# Mutating a minibinder against an Actinomycetota nucleotidyltransferase domain

The surface covered by the binder was built from helices, strands and loops, with exposed aromatic rings lying among acidic and basic side chains. It belonged to a nucleotidyltransferase domain-containing protein from Actinomycetota, and the binder was an 89-residue helical miniprotein.

Target sequence: MRPAAVLERRRAERAGLLASARAFVARLPDALGLRAVAVFGSVARGDFNVWSDVDVLIVAEGLSDDYWSRLAALGDVPSGIEPVVWTSSEWSRQRARGNPIALEAERHGVWLVGSPEQLAV

Starting binder: SELEEAFREELESYGNSFSPSAFERELFELKLNEEQAEELFEIMIEAMKRELEKSPKGSKDKKLKEKLLERRKKKMAEIVAEYIAKQKQ

The predicted pose of the binder on its target:
């Protein structure tokens, strides 16, 4: 396979992974009070492989304090999507602490809803 | 265990913010051998089970929560297996 054809295939694969994340976000319950969504991790950076999940950071206001109840509120999460679900205050705290997920989302994230600047307010 | 203490901060972090790429990166940076990687896997699974046991027991959500835990177990097992395979190269 020629080098240019490999790059085109990689770009199409990344676009398909991002499309699956967009489809997932489109189905999220309104009750979540969604503020922002970013794809982060290997898909956002472009160094994914065929086994990579799409890491999706979800920032929302209507979340349970209980972690497992929070995940359940997302509904059925498609295979290959791995969600991280934070409140706005959790986002602010994790960013201030230098949490790798927050830093990567800011630096390399593909923001499907909102932006890091909007979360700073 | 000594491994549990070494990873205490990471274990707490993964409870609310599991990321396959972050977990894989931590394994690589820590350079665990096969036995240690398997031990970490079991420690993290037990921690997740304990957190699930604390979760409110609404019957509507119970099966979904169990499905999500099993999905995380499967993903973590895949990451550990890939890590161990890379060590043997």
């Amino acid at each position: 396979m020629r080098p240019a054809a490999v790059l085109e295939r990689r770009r199409a694969e990344r676009a398909g992974l991002l499309a699956s994340a967009r489809a997932f976000v489109a189905r999220l319950p309104d009750a979540l009070g969604l503020r922002a969504v970013a794809v982060f991790g290997s898909v956002a950076r472009g160094d994914f492989n065929v086994w990579s999940d799409v890491d999706v950071l979800i920032v929302a206001e209507g979340l349970s304090d209980d972690y497992w109840s929070r995940l359940a509120a997302l509904g059925d999460v498609p295979s290959g999507i791995e969600p991280v679900v934070w409140t706005s205050s959790e986002w602010s705290r994790q960013r201030a602490r230098g949490n790798p997920i927050a830093l990567e989302a800011e630096r390399h994230g593909v923001w499907l809803v909102g932006s890091p600047e909007q979360l700073a307010v | 265990s000594e491994l549990e203490e070494a990873f205490r901060e990471e274990l707490e972090s993964y409870g609310n913010s599991f990321s396959p790429s972050a977990f894989e990166r931590e394994l690589f940076e820590l350079k665990l051998n096969e036995e240690q990687a398997e031990e970490l896997f079991e420690i993290m699974i037990e921690a997740m089970k304990r957190e699930l046991e604390k979760s409110p027991k609404g019957s509507k959500d119970k099966k979904l929560k169990e499905k999500l835990l099993e999905r995380r177990k499967k993903k973590m097992a895949e990451i550990v297996a890939e890590y161990i395979a890379k060590q043997k190269q």

All structures and binding effects here came from calculation, and none from experiment. Each mutant was made from, and compared with, the parent sequence, meaning the best design up to that point. Mutations always refer to the binder.

## S13E/M44W

Neither S13 in helix 1 nor M44 in helix 3 touched the target consistently. Changing both gave a predicted gain, and this mutant became the parent sequence. E13 grazed the target's Q94 and R97, while W44 stayed out of the interface. Elsewhere, binder F18 came to rest against target Y67. An acid near an arginine may have helped, but the two mutations were not tested separately.

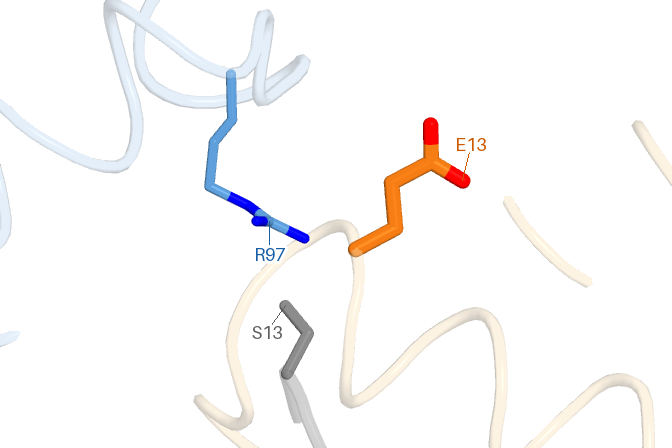
S13E near target R97, with the old binder laid onto the new pose; in close-ups the old side chain is gray, the new one orange and target residues blue. These views use one predicted model apiece and draw its polar contacts as dashes; some don't hold up in repeat predictions, and the text doesn't count them.

## S17Y

S17, in the loop after helix 1, lay against the target's V84 and made a backbone hydrogen bond with its Y67. Tyrosine was strongly disfavored by the calculation. The binder could no longer be placed reliably, perhaps because the ring needed more room than this site offered.

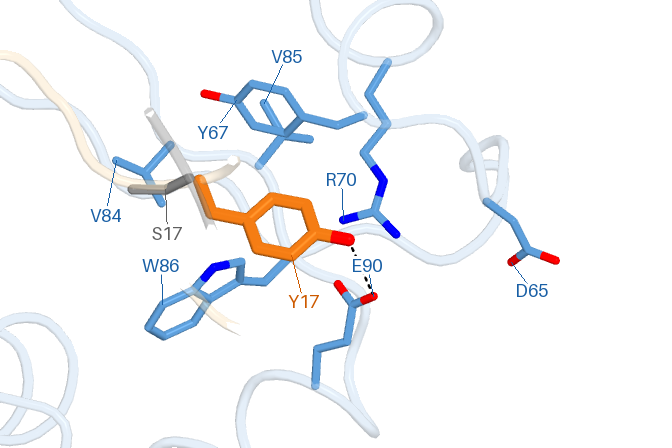
S17Y with target Y67, V84, W86 and their neighbors.

## F18L/S21K/K88H

Loop residue F18 leaned on the target's Y67, S21 in helix 2 brushed its F40 and D55, and K88 in helix 4 had no lasting contact. The result was a large predicted loss, with no dependable binding arrangement. Removing an aromatic contact was a possible cause, though this mutant alone could not show it.

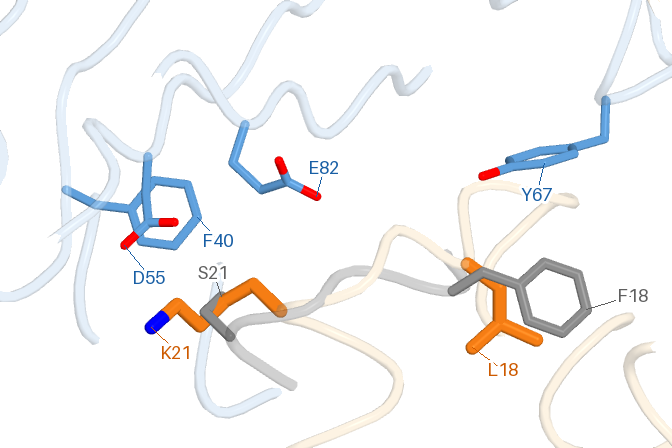
S21K and F18L with target F40, D55, Y67 and E82.

## L52G/P56N/K67L

L52 in helix 3 touched the target's W68, loop residue P56 met its D66, and K67 in helix 4 just reached its D76. The calculation strongly disfavored the combination and left the complex uncertain. Adding glycine and removing proline both increase backbone freedom, which may have loosened this end of the binder.

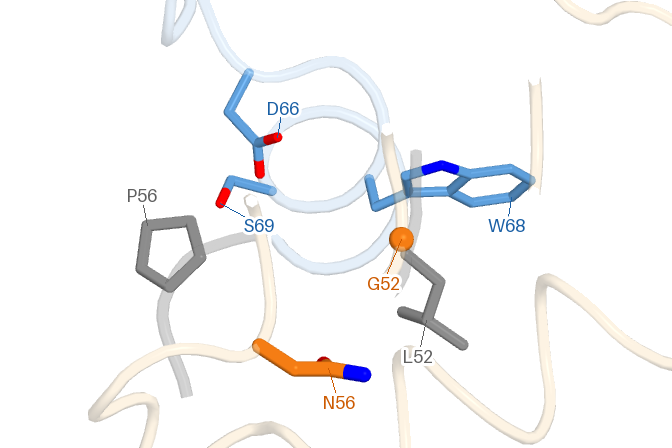
L52G and P56N beside target D66, W68 and S69.

## G15D

G15, in the loop after helix 1, had only glancing contact with the target's Q94. Aspartate brought a predicted loss. D15 formed a salt bridge with target R93 but also pressed against the acidic E90, while binder R25 approached target R45. These like-charge encounters may have outweighed the new bridge in this sequence.

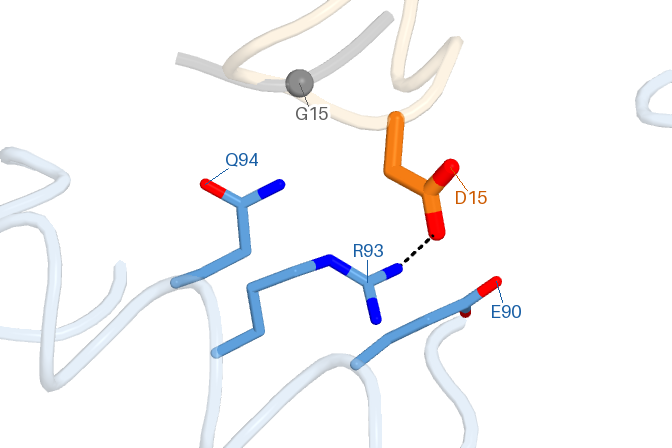
G15D among target E90, R93 and Q94.

## F18L

The phenylalanine lying against the target's Y67 was now changed on its own. A large predicted loss followed. L18 still touched Y67 and made a backbone hydrogen bond to it, so contact alone was insufficient; a flat ring probably suited the tyrosine better than a branched chain. F18L could therefore have accounted for the loss with F18L/S21K/K88H.

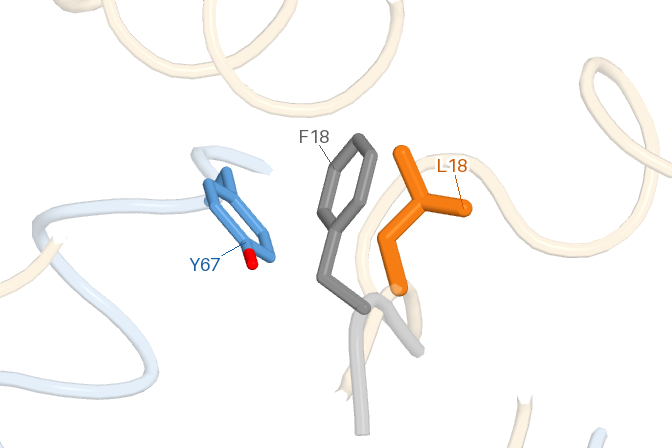
F18L next to target Y67.

## G15D/S17D/S21K

In the parent sequence, G15 skimmed the target's Q94, S17 met its Y67 and V84, and S21 lightly touched its F40 and D55. The triple mutant was favored by the calculation and became the new parent sequence.

D15 lay against target E90, formed a salt bridge with R93 and hydrogen-bonded to Q94. D17 hydrogen-bonded to target W86. K21 stretched along target F40 and I101 and paired with D55, a good use of lysine's greasy stem and charged tip. Since G15D alone had been disfavored, the gain apparently depended on one or both of its companions.

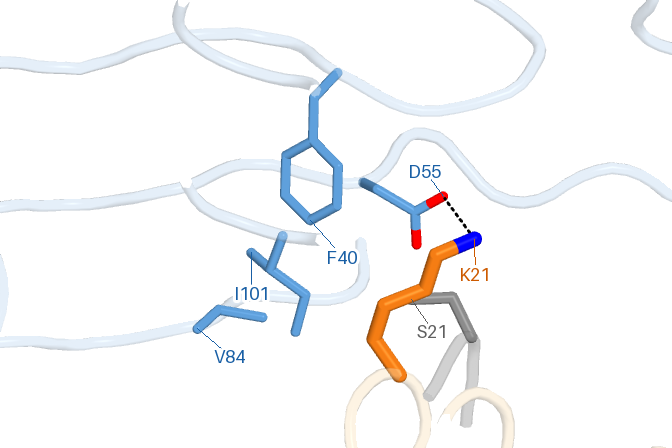
S21K with target F40, D55, V84 and I101.

## D15W/R71W

D15 engaged the target's E90, R93 and Q94. R71 in helix 4 hydrogen-bonded to the target backbone at V77, P78 and I81 and formed a salt bridge with E82. Two tryptophans produced a large predicted loss, and the binder's placement became unclear. Neither bulky ring could supply the charge it replaced, so either might have been responsible.

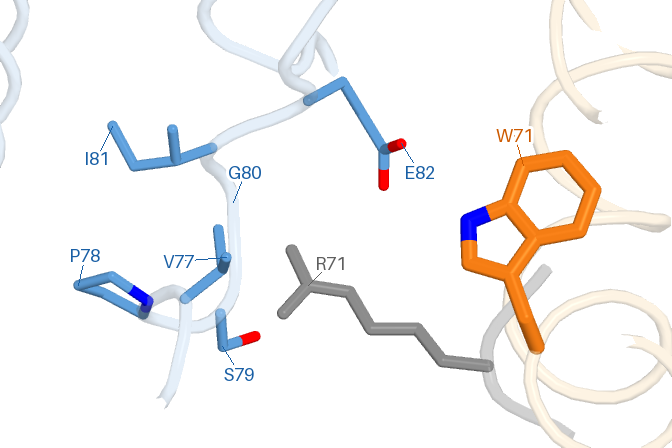
R71W, laid onto the earlier design's pose, beside target residues V77 to E82.

## Y14A

Y14 in helix 1 rested against the target's N99. Trimming it to alanine yielded a predicted gain, and the mutation was carried forward. A14 only grazed target Q94 and R97, but binder E10 now formed a salt bridge with R97, and binder E51 reached target W68. Removing the ring may have let the binder settle differently, with the benefit arising at other positions.

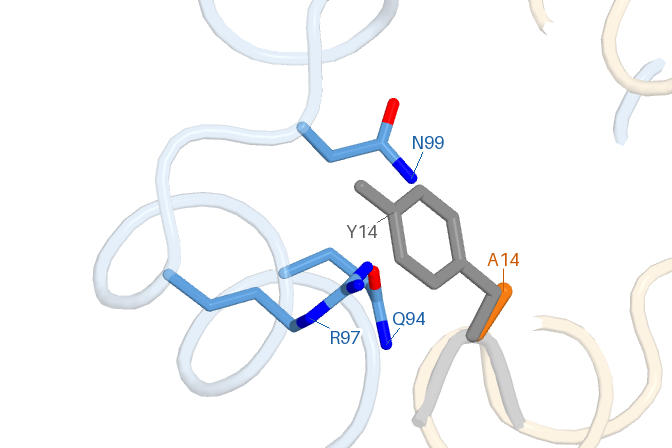
Y14A near target Q94, R97 and N99.

## M48Q

M48 in helix 3 lay against the target's W68 and shared a backbone hydrogen bond with it. The calculation strongly disfavored glutamine, finding no trustworthy complex. The two side chains are similar in length, which suggested that methionine's nonpolar character mattered beside the indole ring.

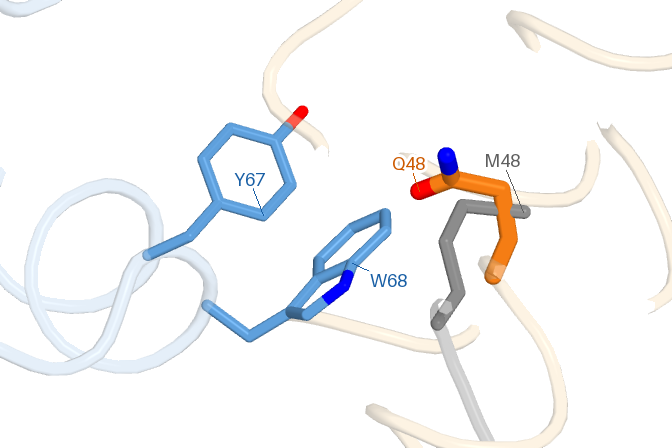
M48Q beside target Y67 and W68.

## P20N/L69V/K75L

P20 in helix 2 contacted the target's E82. In helix 4, L69 touched target W68 and K75 paired with target D53. This mutant suffered a large predicted loss and had no clear docking position. It gave up a rigid proline, some hydrophobic reach and a charge pair together, so their costs could not be separated.

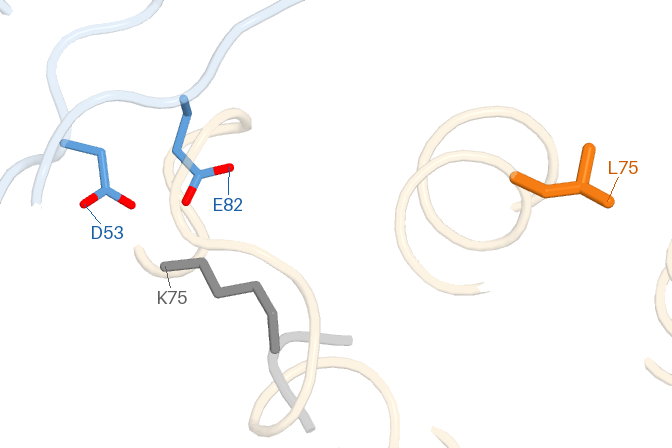
K75L, laid onto the earlier design's pose, near target D53 and E82.

## D17E/L52E

D17 hydrogen-bonded to the target's W86, and L52 sat at the edge of its W68. Glutamate at both positions was strongly disfavored by the calculation, leaving the binding geometry unresolved. The longer acid may have fitted poorly at 17, or a charge may have been unwelcome near the tryptophan at 52.

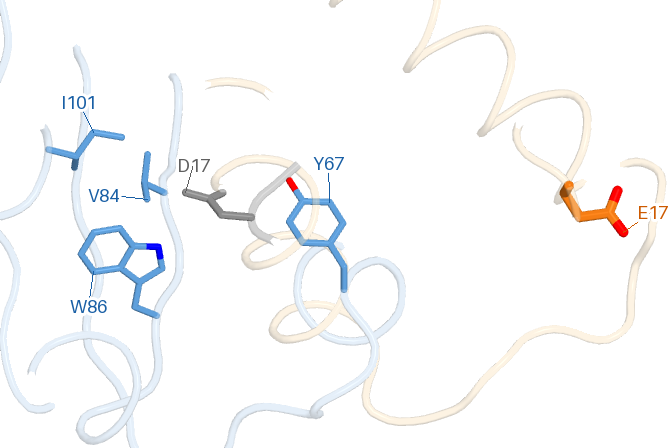
D17E, laid onto the earlier design's pose, among target Y67, V84, W86 and I101.

## D15Q

D15 sat close to the target's acidic E90 while bonding with its R93 and Q94. Neutral glutamine led to a large predicted loss. Q15 kept no stable contact with the target. Although aspartate had been disfavored when first introduced alone, in this later sequence its bonds seemed to be worth more than the repulsion cost.

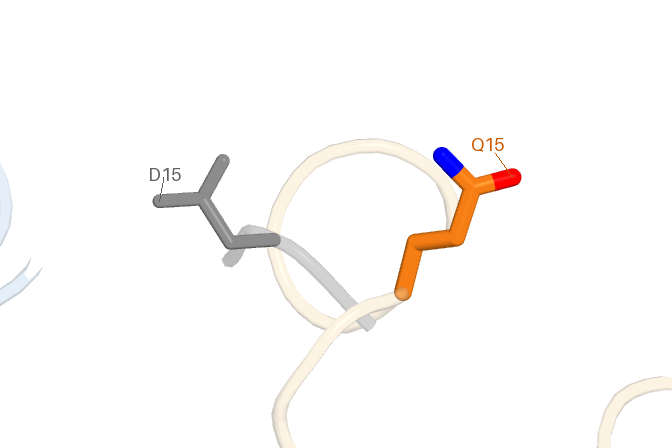
D15Q, with the old binder laid onto the new pose and no target residue near enough to draw.

## F18D/K75E

F18 was still against the target's Y67, and K75 formed a salt bridge with its D53. Making both acidic caused a large predicted loss, with no convincing placement. Losing the ring had already proved costly with F18L, and an acid facing D53 could have added repulsion.

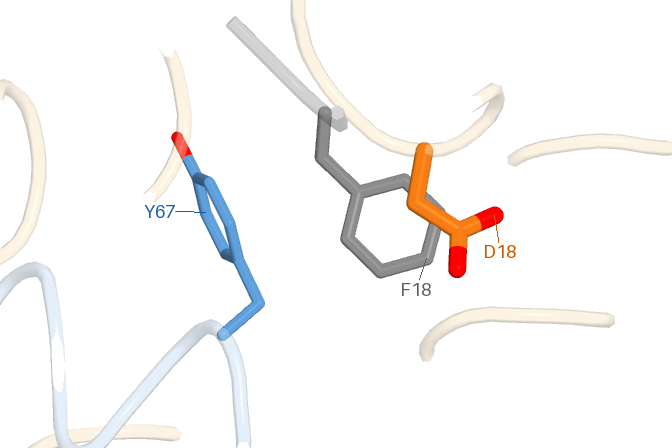
F18D, laid onto the earlier design's pose, next to target Y67.

## E10L/K21E/K65Q

Each original residue made a salt bridge: E10 in helix 1 with the target's R97, K21 with its D55, and K65 in helix 4 with its D66. The calculation strongly disfavored this mutant. L10 left the interface, while Q65 kept contact with target W68 and S69 but lost the bridge. E21 still touched target F40, now with its charge near the acidic D55 and E104. Lost attraction and added repulsion probably combined.

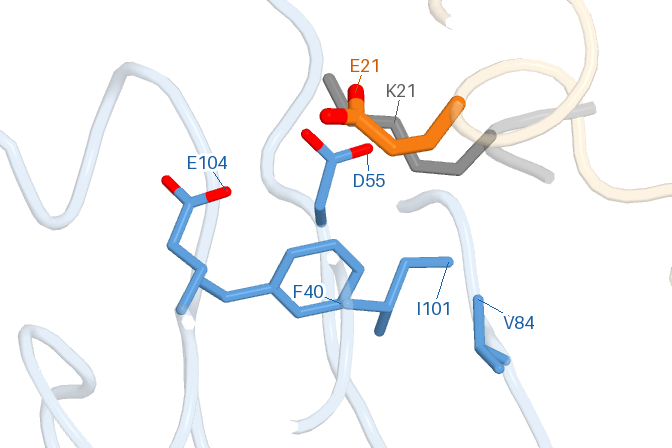
K21E among target F40, D55, V84, I101 and E104.

## D15I/A22R/K75I

D15 bonded with the target's R93 and Q94, A22 in helix 2 brushed its I101, and K75 paired with its D53. The outcome was a large predicted loss, and the modelled complex was unreliable. In light of D15Q, losing the aspartate might have been enough, so little could be concluded about the other two mutations.

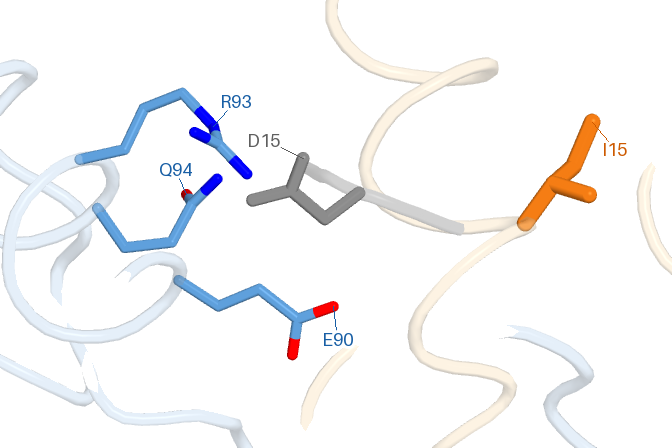
D15I, laid onto the earlier design's pose, near target E90, R93 and Q94.

## E51Q

E51 in helix 3 touched the target's W68, with its charge close to the acidic D66. Converting the acid to an amide was strongly disfavored by the calculation. Q51 still touched W68, but the salt bridges from binder E10 to target R97 and from binder K65 to target D66 disappeared. The local contacts did not explain why relieving a repulsion cost so much.

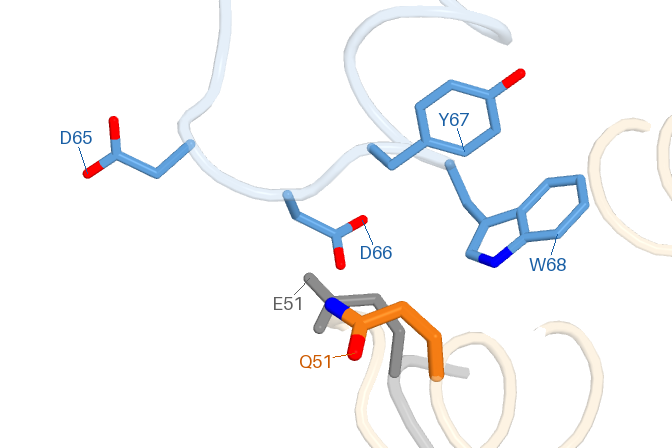
E51Q beside target D65, D66, Y67 and W68.

## The final design

The best design was the Y14A mutant, carrying S13E/Y14A/G15D/S17D/S21K/M44W. It showed a large predicted gain over the starting binder, and its interface was modelled with confidence.

Final binder: SELEEAFREELEEADNDFSPKAFERELFELKLNEEQAEELFEIWIEAMKRELEKSPKGSKDKKLKEKLLERRKKKMAEIVAEYIAKQKQ

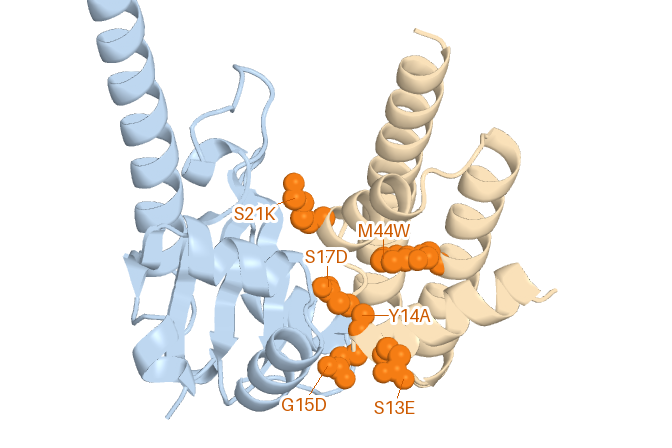
The whole final complex, with the target pale blue, the binder pale orange and side chains that differ from the start as orange spheres.

## What this target wanted from a binder

The predictions favored nonpolar cover for the target's exposed rings. Binder F18 lay against Y67, while M48, L68 and L69 gathered around W68, helped by K65 and R72. Single mutations supported an aromatic ring at 18 and a nonpolar side chain at 48. They also supported keeping glutamate at 51, for unclear reasons.

Around these rings, the predictions favored matched charges and hydrogen bonds. Binder lysines at 21, 65 and 75 met the target's D55, D66 and D53, and binder R25 met its E104. Binder acids at 10 and 15 met target R97 and R93, while a short aspartate at 17 bonded to target W86. Most of these were changed only in groups, or not at all, so their individual worth remained uncertain. Aspartate at 15 was favored only in sequences that also had D17 and K21, and alanine was preferred to tyrosine at 14.

The calculations argued against bulk at 17, loss of the ring at 18, a polar amide at 48 and, less directly, acids facing the target's D53 or D55. They also cautioned against removing every like-charge contact on sight, since both D15Q and E51Q brought large predicted losses.